# Varying an antibody against a DUF721 protein

The target is a DUF721 domain-containing protein from a Flavobacteriales bacterium, and the binder is an antibody Fv. Every structure and effect on binding described here is computed, not measured.

Target sequence: MFRIFYFQHSELVVTRRKKINSLEDILKKISKKPKLKKKLDGVEALDQLNTILGKNLEAYITNKYFQNGIIYIHLSSSVLRSELSYQKQGLVESVNQNIGRKIVKDIVLK

Starting design: VH: QVQLVQSGAEVKKPGSSVKVSCKASGGSILLTNLHWVRQAPGQGLEWIGRIFFYDGPTNYNQKFKGRATITADKSTSTAYMELSSLRSEDTAVYYCARPPLYISGLLAYWGQGTLVTVSS VL: QIQLTQSPSSLSASVGDRVTITCSASSSIKYLYWYQQKPGKAPKAWIYYTNRLQSGVPSRFSGSGSGTDYTLTISSLQPEDFATYYCQQDKTDPWTFGGGTKVEIK

The two are predicted to dock like this:
């Protein structure tokens, strides 16, 4: 079972063996179930946020979640929150670029 | 733009210490780590460690445990790497390097390098 | 710690040649980074997240791979591409670099 592929914005991504084609069909079926898709999008968005920001900044994140296209980040430091607020547009673009799909609309800092 | 400017070259005797400075400007210094990497003549790149500028947590390559000390001064935007008990094999160019905010694993910005020569 | 083994350690090639450099990790990593270095200069960030070109890097460069096996390819070597290339991982501390691949004029 190949569960490791996320299909890109283009369905022309990568030459695939028949096993990969079968996994692709399964992923298309999952994408037609809106509740599951929203949950998977949220997990992927938050995972990419962690990759982008790195370990040290993560120590100041007291909560993060994804809802309706928005990442919410709770920071314990007002200094770091202020610094990060100037970077919101770039973070949105980087998360979406890493995913290969435009699923994050905004980042809200609290 | 992001700039990293390092202190000048040094010649040291075995057993002594060296402290290299790296002044950072531009970008979101408080949101990223500053890294130290060295390169012996004709050799590859070796990661020494990093510091988070905001509050100073450090992580070190175990190879340098007990000999390397990385510090930062937020008020001057300057990081320091001190290497003690110097030996001839510590002769290298020492670089500071910094990732961009959005790519924490990439060393996109490099200082010019500081040659440290350890000789008797 | 994760060891990165680059191959070959050096190669000679002509302008216009296709060049492929490999980087093998001792255990699975998620992303690989590439740097170009010319003599007397600091390394330059070249490829990040395995296959994304840094700004200013010519499109003749590409990166690929997953798991433990990664490549950097130059489709048509140019005079300015003669340099040493290093791979790097950030999955575990210490961060490690490959031993480098020197691309020389034939």

Residues are numbered sequentially along each chain, without an antibody numbering scheme. The starting design sits on a mostly helical surface. Heavy-chain CDR-H1 lies against target Asn56, Leu57 and the helix around Glu83, while CDR-H2 gathers around target Tyr60. CDR-H3 reaches target Ile52 and Leu91, and the light-chain loops meet target Asp47, Thr51 and Asn98.

Each trial makes replacements in the parent sequence, the best design so far. Only a variant that outranks it is carried forward.

## Trial 1: light-chain Lys30Leu + Tyr49Thr

Light-chain Lys30 forms a salt bridge with target Asp47, and light-chain Tyr49 rests on target Thr51 and Asn98. When modeled, the double replacement appears to impair binding severely.

Neither new residue keeps a steady contact, and light-chain Arg52 loses its hydrogen bond to target Asn98. The missing charge, the missing ring or both could be responsible.

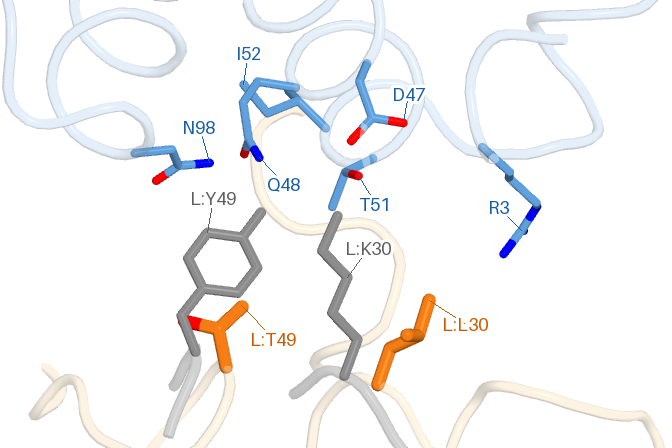
Light-chain Lys30Leu + Tyr49Thr near target Asp47, Thr51 and Asn98, with old side chains gray, new ones orange and target residues blue. Dashes in these pictures mark polar contacts in a single prediction; only those that persist from model to model count as bonds in the text.

## Trial 2: heavy-chain Tyr102Ile

Heavy-chain Tyr102 lies against target Ile52, Gln87, Gly90, Leu91 and Ser94, hydrogen-bonding to Gln87. Relative to the parent sequence, isoleucine makes the predicted interaction neither stronger nor weaker.

It retains contact with target Gly90 and Leu91, while heavy-chain Ser28 and Ser104 gain hydrogen bonds. These may offset the loss of the tyrosine.

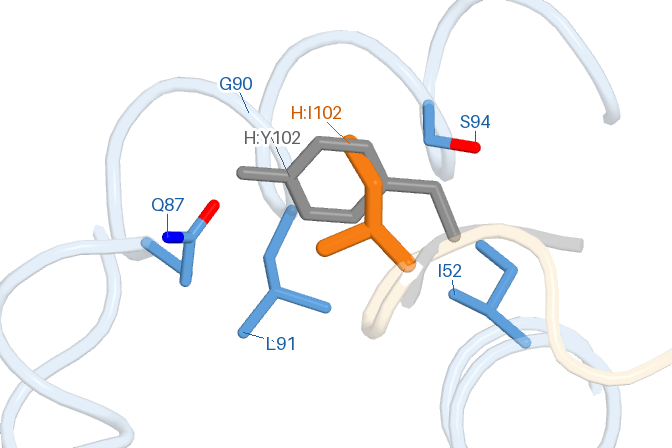
Heavy-chain Tyr102Ile beside target Gln87, Gly90 and Leu91.

## Trial 3: heavy-chain Leu31Asn

Heavy-chain Leu31 nestles among target Leu57, Glu83 and Leu84. Introduced here, asparagine lowers the predicted affinity.

It only grazes target Leu80, Leu84 and Gln87. A polar amide is probably a poor match for this leucine-rich patch.

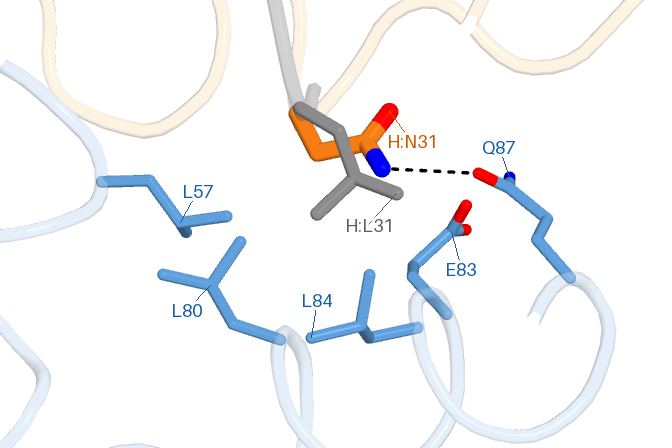
Heavy-chain Leu31Asn among target Leu57, Glu83 and Leu84.

## Trial 4: heavy-chain Leu31Val + Ser104Thr

Heavy-chain Leu31 occupies that same patch, and heavy-chain Ser104 hydrogen-bonds to the backbone of target Thr51. The computed outcome is a less stable complex.

Valine holds only target Glu83, while threonine trades the hydrogen bond for contact with target Leu53. Valine may be too short to reach the leucines, though either replacement could carry the cost.

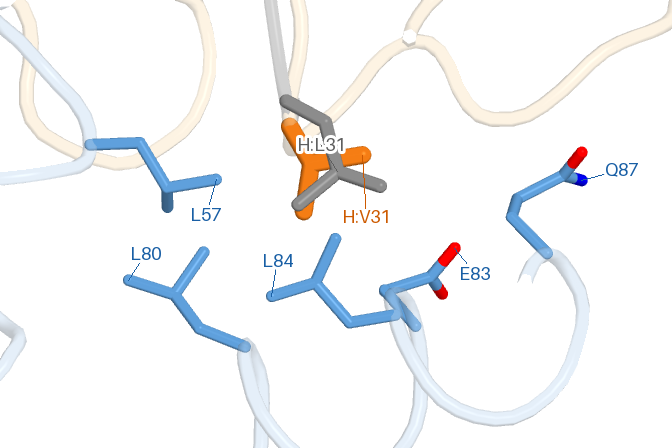
Heavy-chain Leu31Val near target Leu57, Glu83 and Leu84.

## Trial 5: heavy-chain Ser28Gly + Leu31Phe

Heavy-chain Ser28 hydrogen-bonds to target Gln87, next to the patch under heavy-chain Leu31. The complex bearing both replacements is predicted to be looser than with the parent sequence.

Glycine gives up that bond. Phenylalanine touches target Leu57, Val79, Leu80 and Glu83, but heavy-chain Tyr54 loses target Ser77 and Val79. The larger ring may crowd its neighbor, although its effect is not isolated.

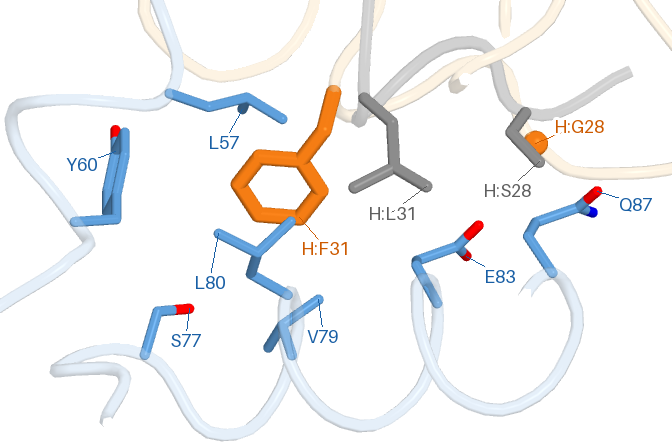
Heavy-chain Ser28Gly + Leu31Phe near target Val79, Leu80, Glu83 and Gln87.

## Trial 6: heavy-chain Arg50Asn

Heavy-chain Arg50 just brushes target Asn56. The modeled replacement appears to leave binding unaffected.

Asparagine makes no lasting contact, and there was probably little to lose.

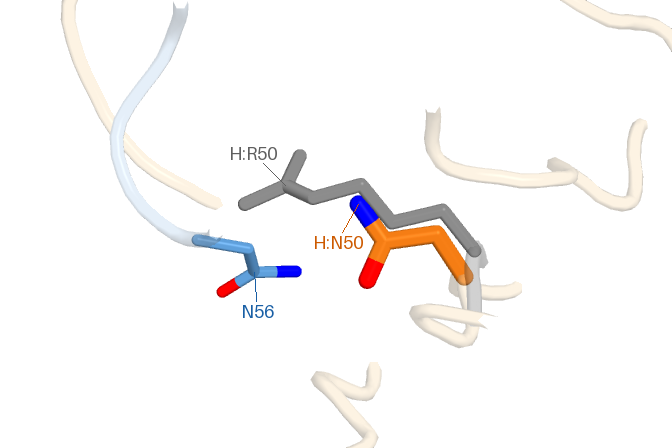
Heavy-chain Arg50Asn near target Asn56.

## Trial 7: heavy-chain Pro57Asn

Heavy-chain Pro57 also has only glancing contact with target Asn56. Relative to the parent sequence, asparagine makes the predicted interaction stronger, and it is carried forward.

The new residue is just as marginal at the interface, and heavy-chain Tyr102 loses its bond to the backbone of target Gln87. The contacts do not explain the gain.

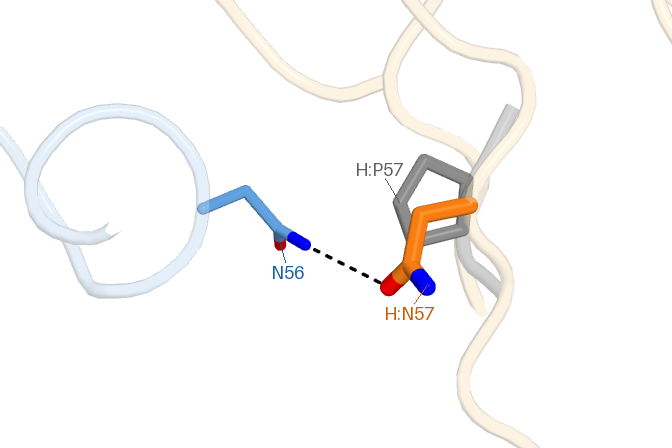
Heavy-chain Pro57Asn near target Asn56.

## Trial 8: light-chain Asn51Ser

Light-chain Asn51 has no stable contact with the target. With serine introduced, the predicted affinity is conserved.

Serine likewise stays clear. Heavy-chain Ser28 loses its hydrogen bond to target Gln87, which suggests that bond is dispensable.

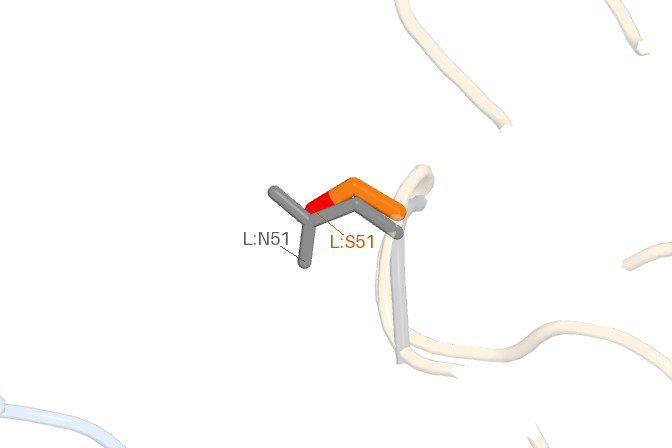
Light-chain Asn51Ser, with no target residue close enough to draw.

## Trial 9: light-chain Lys30Arg

Light-chain Lys30 pairs with target Asp47. The computed outcome of this replacement is an essentially unchanged complex.

Arginine forms the same salt bridge, so either positive side chain seems to serve. The parent sequence keeps lysine.

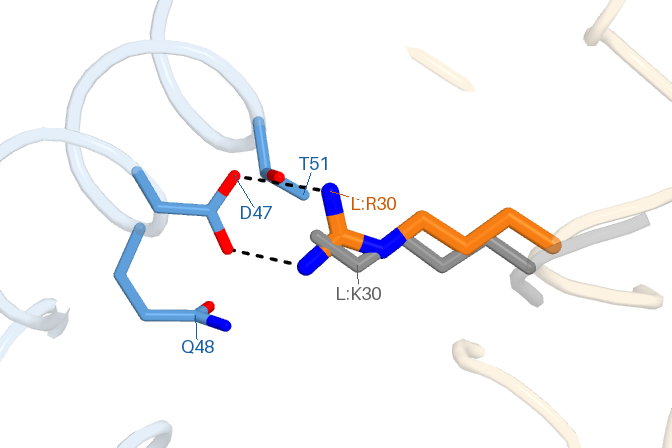
Light-chain Lys30Arg beside target Asp47, Gln48 and Thr51.

## Trial 10: heavy-chain Asn59Ser

Heavy-chain Asn59 is barely within reach of target Asn56. The complex bearing serine is expected to be about as tight as with the parent sequence.

The faint contact disappears, apparently having contributed little.

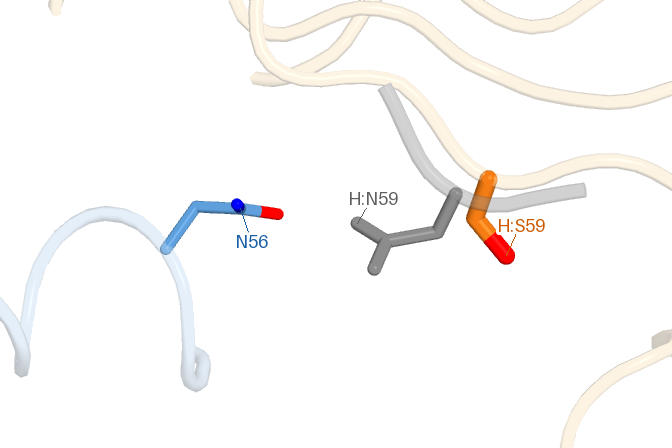
Heavy-chain Asn59Ser near target Asn56.

## Trial 11: heavy-chain Asn33Pro

Heavy-chain Asn33 rests against target Asn56 and hydrogen-bonds to it. Modeled here, proline appears to enhance binding, and it joins heavy-chain Asn57 in the parent sequence.

Proline only skims target Asn56, while heavy-chain Tyr102 regains its bond to the backbone of target Gln87. Proline restricts backbone motion, so a better-set loop may outweigh the lost hydrogen bond.

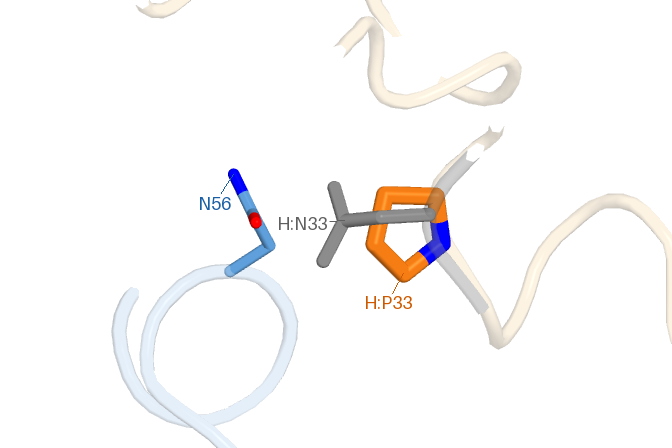
Heavy-chain Asn33Pro beside target Asn56.

## Trial 12: heavy-chain Leu31Asn

In the updated parent sequence, heavy-chain Leu31 still contacts target Leu57, Glu83 and Leu84. Introducing asparagine again compromises the predicted affinity.

Its contacts are all faint. New ones elsewhere, with target Lys55 and Asn56, apparently cannot make up for the lost hydrophobic packing.

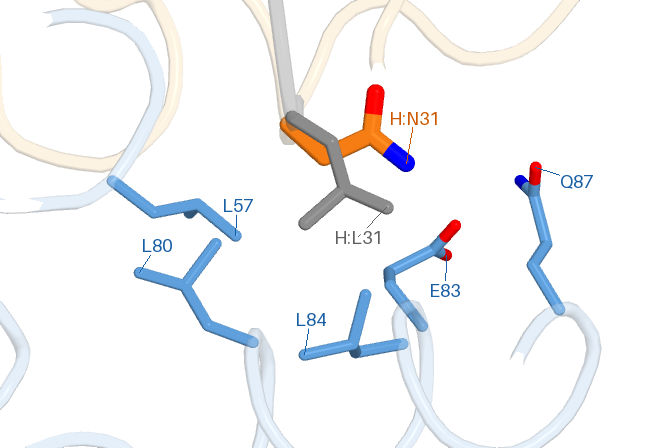
Heavy-chain Leu31Asn near target Leu57, Leu80 and Leu84.

## Trial 13: light-chain Lys91Trp

Light-chain Lys91 hydrogen-bonds through its backbone to target Lys55. Relative to the parent sequence, tryptophan makes the computed interaction neither stronger nor weaker.

The bond goes and tryptophan hardly meets target Lys55, suggesting that this edge of the interface matters little.

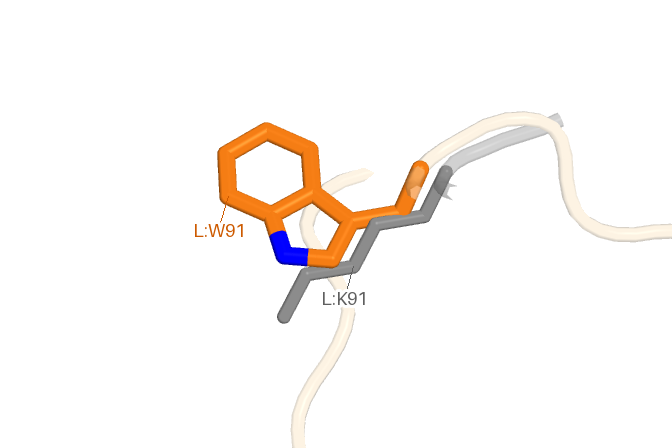
Light-chain Lys91Trp, with no target residue close enough to draw.

## Trial 14: heavy-chain Leu101Phe

Heavy-chain Leu101 leans on target Gln87. Phenylalanine in its place conserves the predicted affinity.

The ring also reaches target Leu53, Leu57 and Leu84, but heavy-chain Tyr102 loses target Ile52 and light-chain Lys91 loses its bond to target Lys55. Gains and losses may cancel.

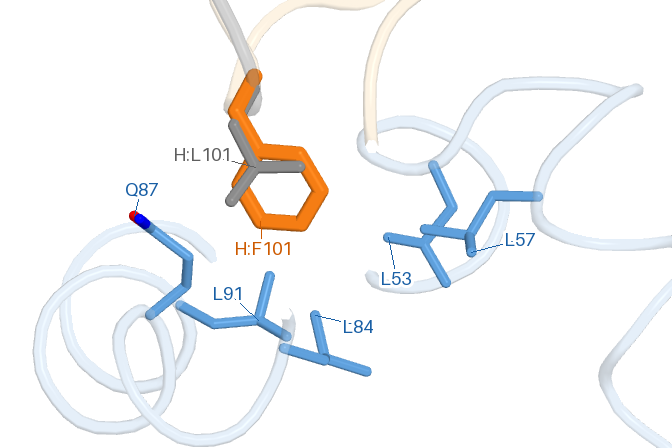
Heavy-chain Leu101Phe among target Leu53, Leu57, Leu84 and Gln87.

## Trial 15: light-chain Tyr49Asn

Light-chain Tyr49 covers target Thr51 and Asn98. The computed outcome of replacing it is a complex of similar stability.

Asparagine merely brushes target Asn98, and light-chain Arg52 loses its bond there. This tolerance hints that the lost salt bridge mattered in trial 1, though both the replacement and the parent sequence differ.

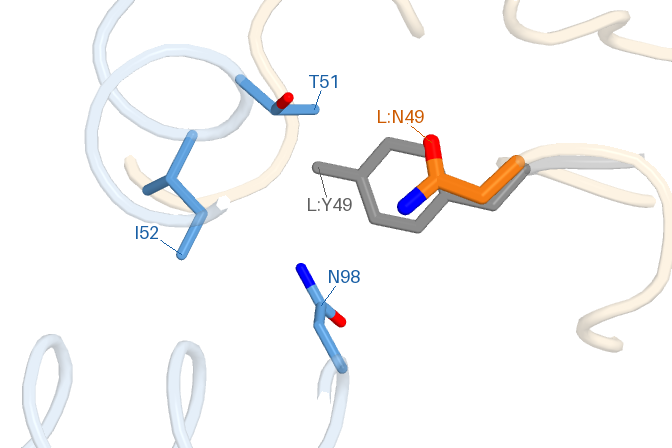
Light-chain Tyr49Asn near target Thr51, Ile52 and Asn98.

## Trial 16: heavy-chain Ser28His + Tyr102Gly

Heavy-chain Ser28 and Tyr102 both hydrogen-bond to target Gln87, and the tyrosine also spans target Ile52, Gly90, Leu91 and Ser94. The complex bearing both replacements is predicted to be about as tight as before.

Histidine bonds to target Gln87 and lies against it, while glycine makes little contact. Heavy-chain Leu101 gains target Leu84 and Leu91, so neighbors may compensate for the missing ring.

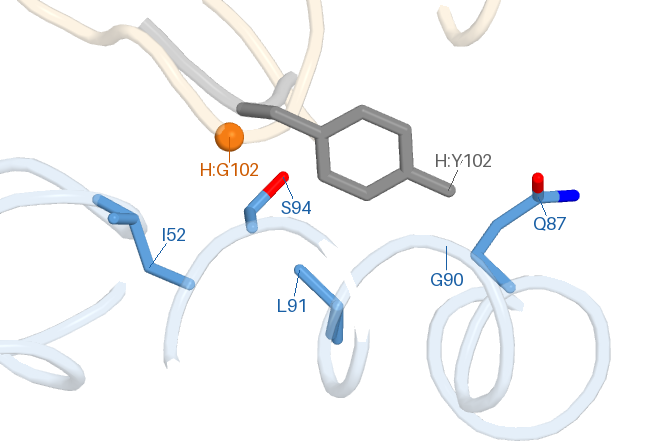
Heavy-chain Tyr102Gly near target Ile52, Gln87 and Leu91.

## Trial 17: heavy-chain Phe53Trp + light-chain Lys30Arg

Heavy-chain Phe53 makes no persistent target contact, while light-chain Lys30 pairs with target Asp47. Modeled together, the replacements appear to enhance binding, and both enter the parent sequence.

Arginine keeps the salt bridge, and tryptophan stays off the target. Heavy-chain Thr32 and Pro100 gain target Asn56 and heavy-chain Arg50 meets target Lys55, while heavy-chain Phe52 loses target Asn56 and Leu57. Arginine alone was neutral on an earlier parent sequence, so tryptophan may act by shifting the loops, but it is not tested alone.

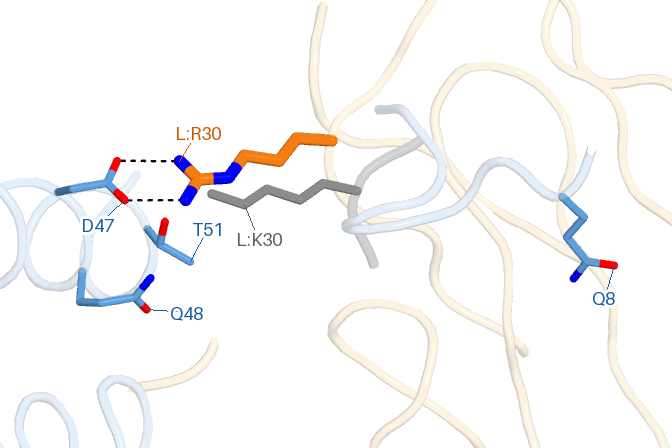
Light-chain Lys30Arg near target Asp47, Gln48 and Thr51.

## Trial 18: heavy-chain Asp55Val

Heavy-chain Asp55 sits against target Tyr60 and hydrogen-bonds to it. Relative to the parent sequence, valine makes the predicted interaction much weaker.

Valine still touches target Tyr60, but its side chain cannot accept a hydrogen bond. Target Tyr60 bonds to the backbone of heavy-chain Tyr54 instead, and heavy-chain Ser104 loses its hold on target Gly54. The aspartate probably helps position the wider interface.

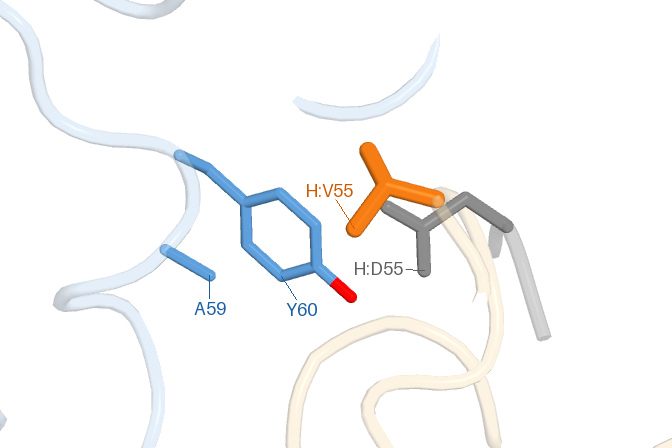
Heavy-chain Asp55Val beside target Ala59 and Tyr60.

## What this target wants

The best variant is that of trial 17, carrying heavy-chain Asn33Pro + Phe53Trp + Pro57Asn and light-chain Lys30Arg. Its predicted binding is far better than the starting design's, and its interface is modeled with confidence.

Final sequence: VH: QVQLVQSGAEVKKPGSSVKVSCKASGGSILLTPLHWVRQAPGQGLEWIGRIFWYDGNTNYNQKFKGRATITADKSTSTAYMELSSLRSEDTAVYYCARPPLYISGLLAYWGQGTLVTVSS VL: QIQLTQSPSSLSASVGDRVTITCSASSSIRYLYWYQQKPGKAPKAWIYYTNRLQSGVPSRFSGSGSGTDYTLTISSLQPEDFATYYCQQDKTDPWTFGGGTKVEIK

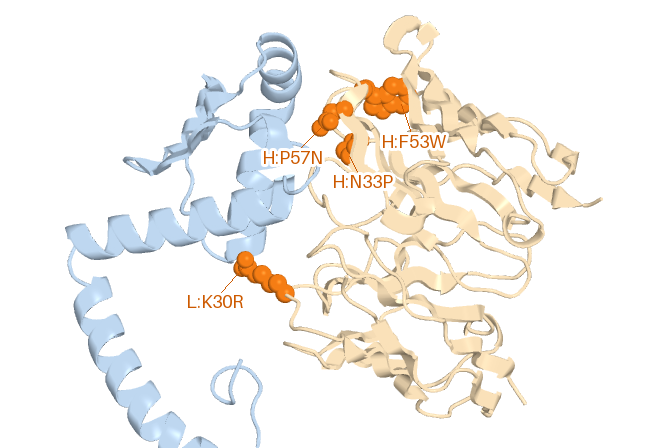
The final complex, with the target pale blue, the binder pale orange and side chains that differ from the start as orange spheres.

The predictions most clearly favor two anchors: leucine at heavy-chain 31, against target Leu57 and Leu84, and a hydrogen-bonding aspartate at heavy-chain 55, facing target Tyr60. Less directly, they support lysine or arginine at light-chain 30, opposite target Asp47. Heavy-chain Tyr54 and Ser104 also make broad contact, but neither is varied alone.

Around these anchors, the predictions favor heavy-chain Pro33 and Asn57, plus heavy-chain Trp53 together with light-chain Arg30, perhaps through loop shape. Extensive contact is an unreliable guide to importance, since heavy-chain Tyr102 is replaceable and a larger ring at heavy-chain 101 brings no gain.

The changes to avoid are a small polar residue at heavy-chain 31 and a nonpolar one at heavy-chain 55. Resizing heavy-chain Leu31 or removing the charge at light-chain 30 also looks risky, although that evidence comes only from paired replacements.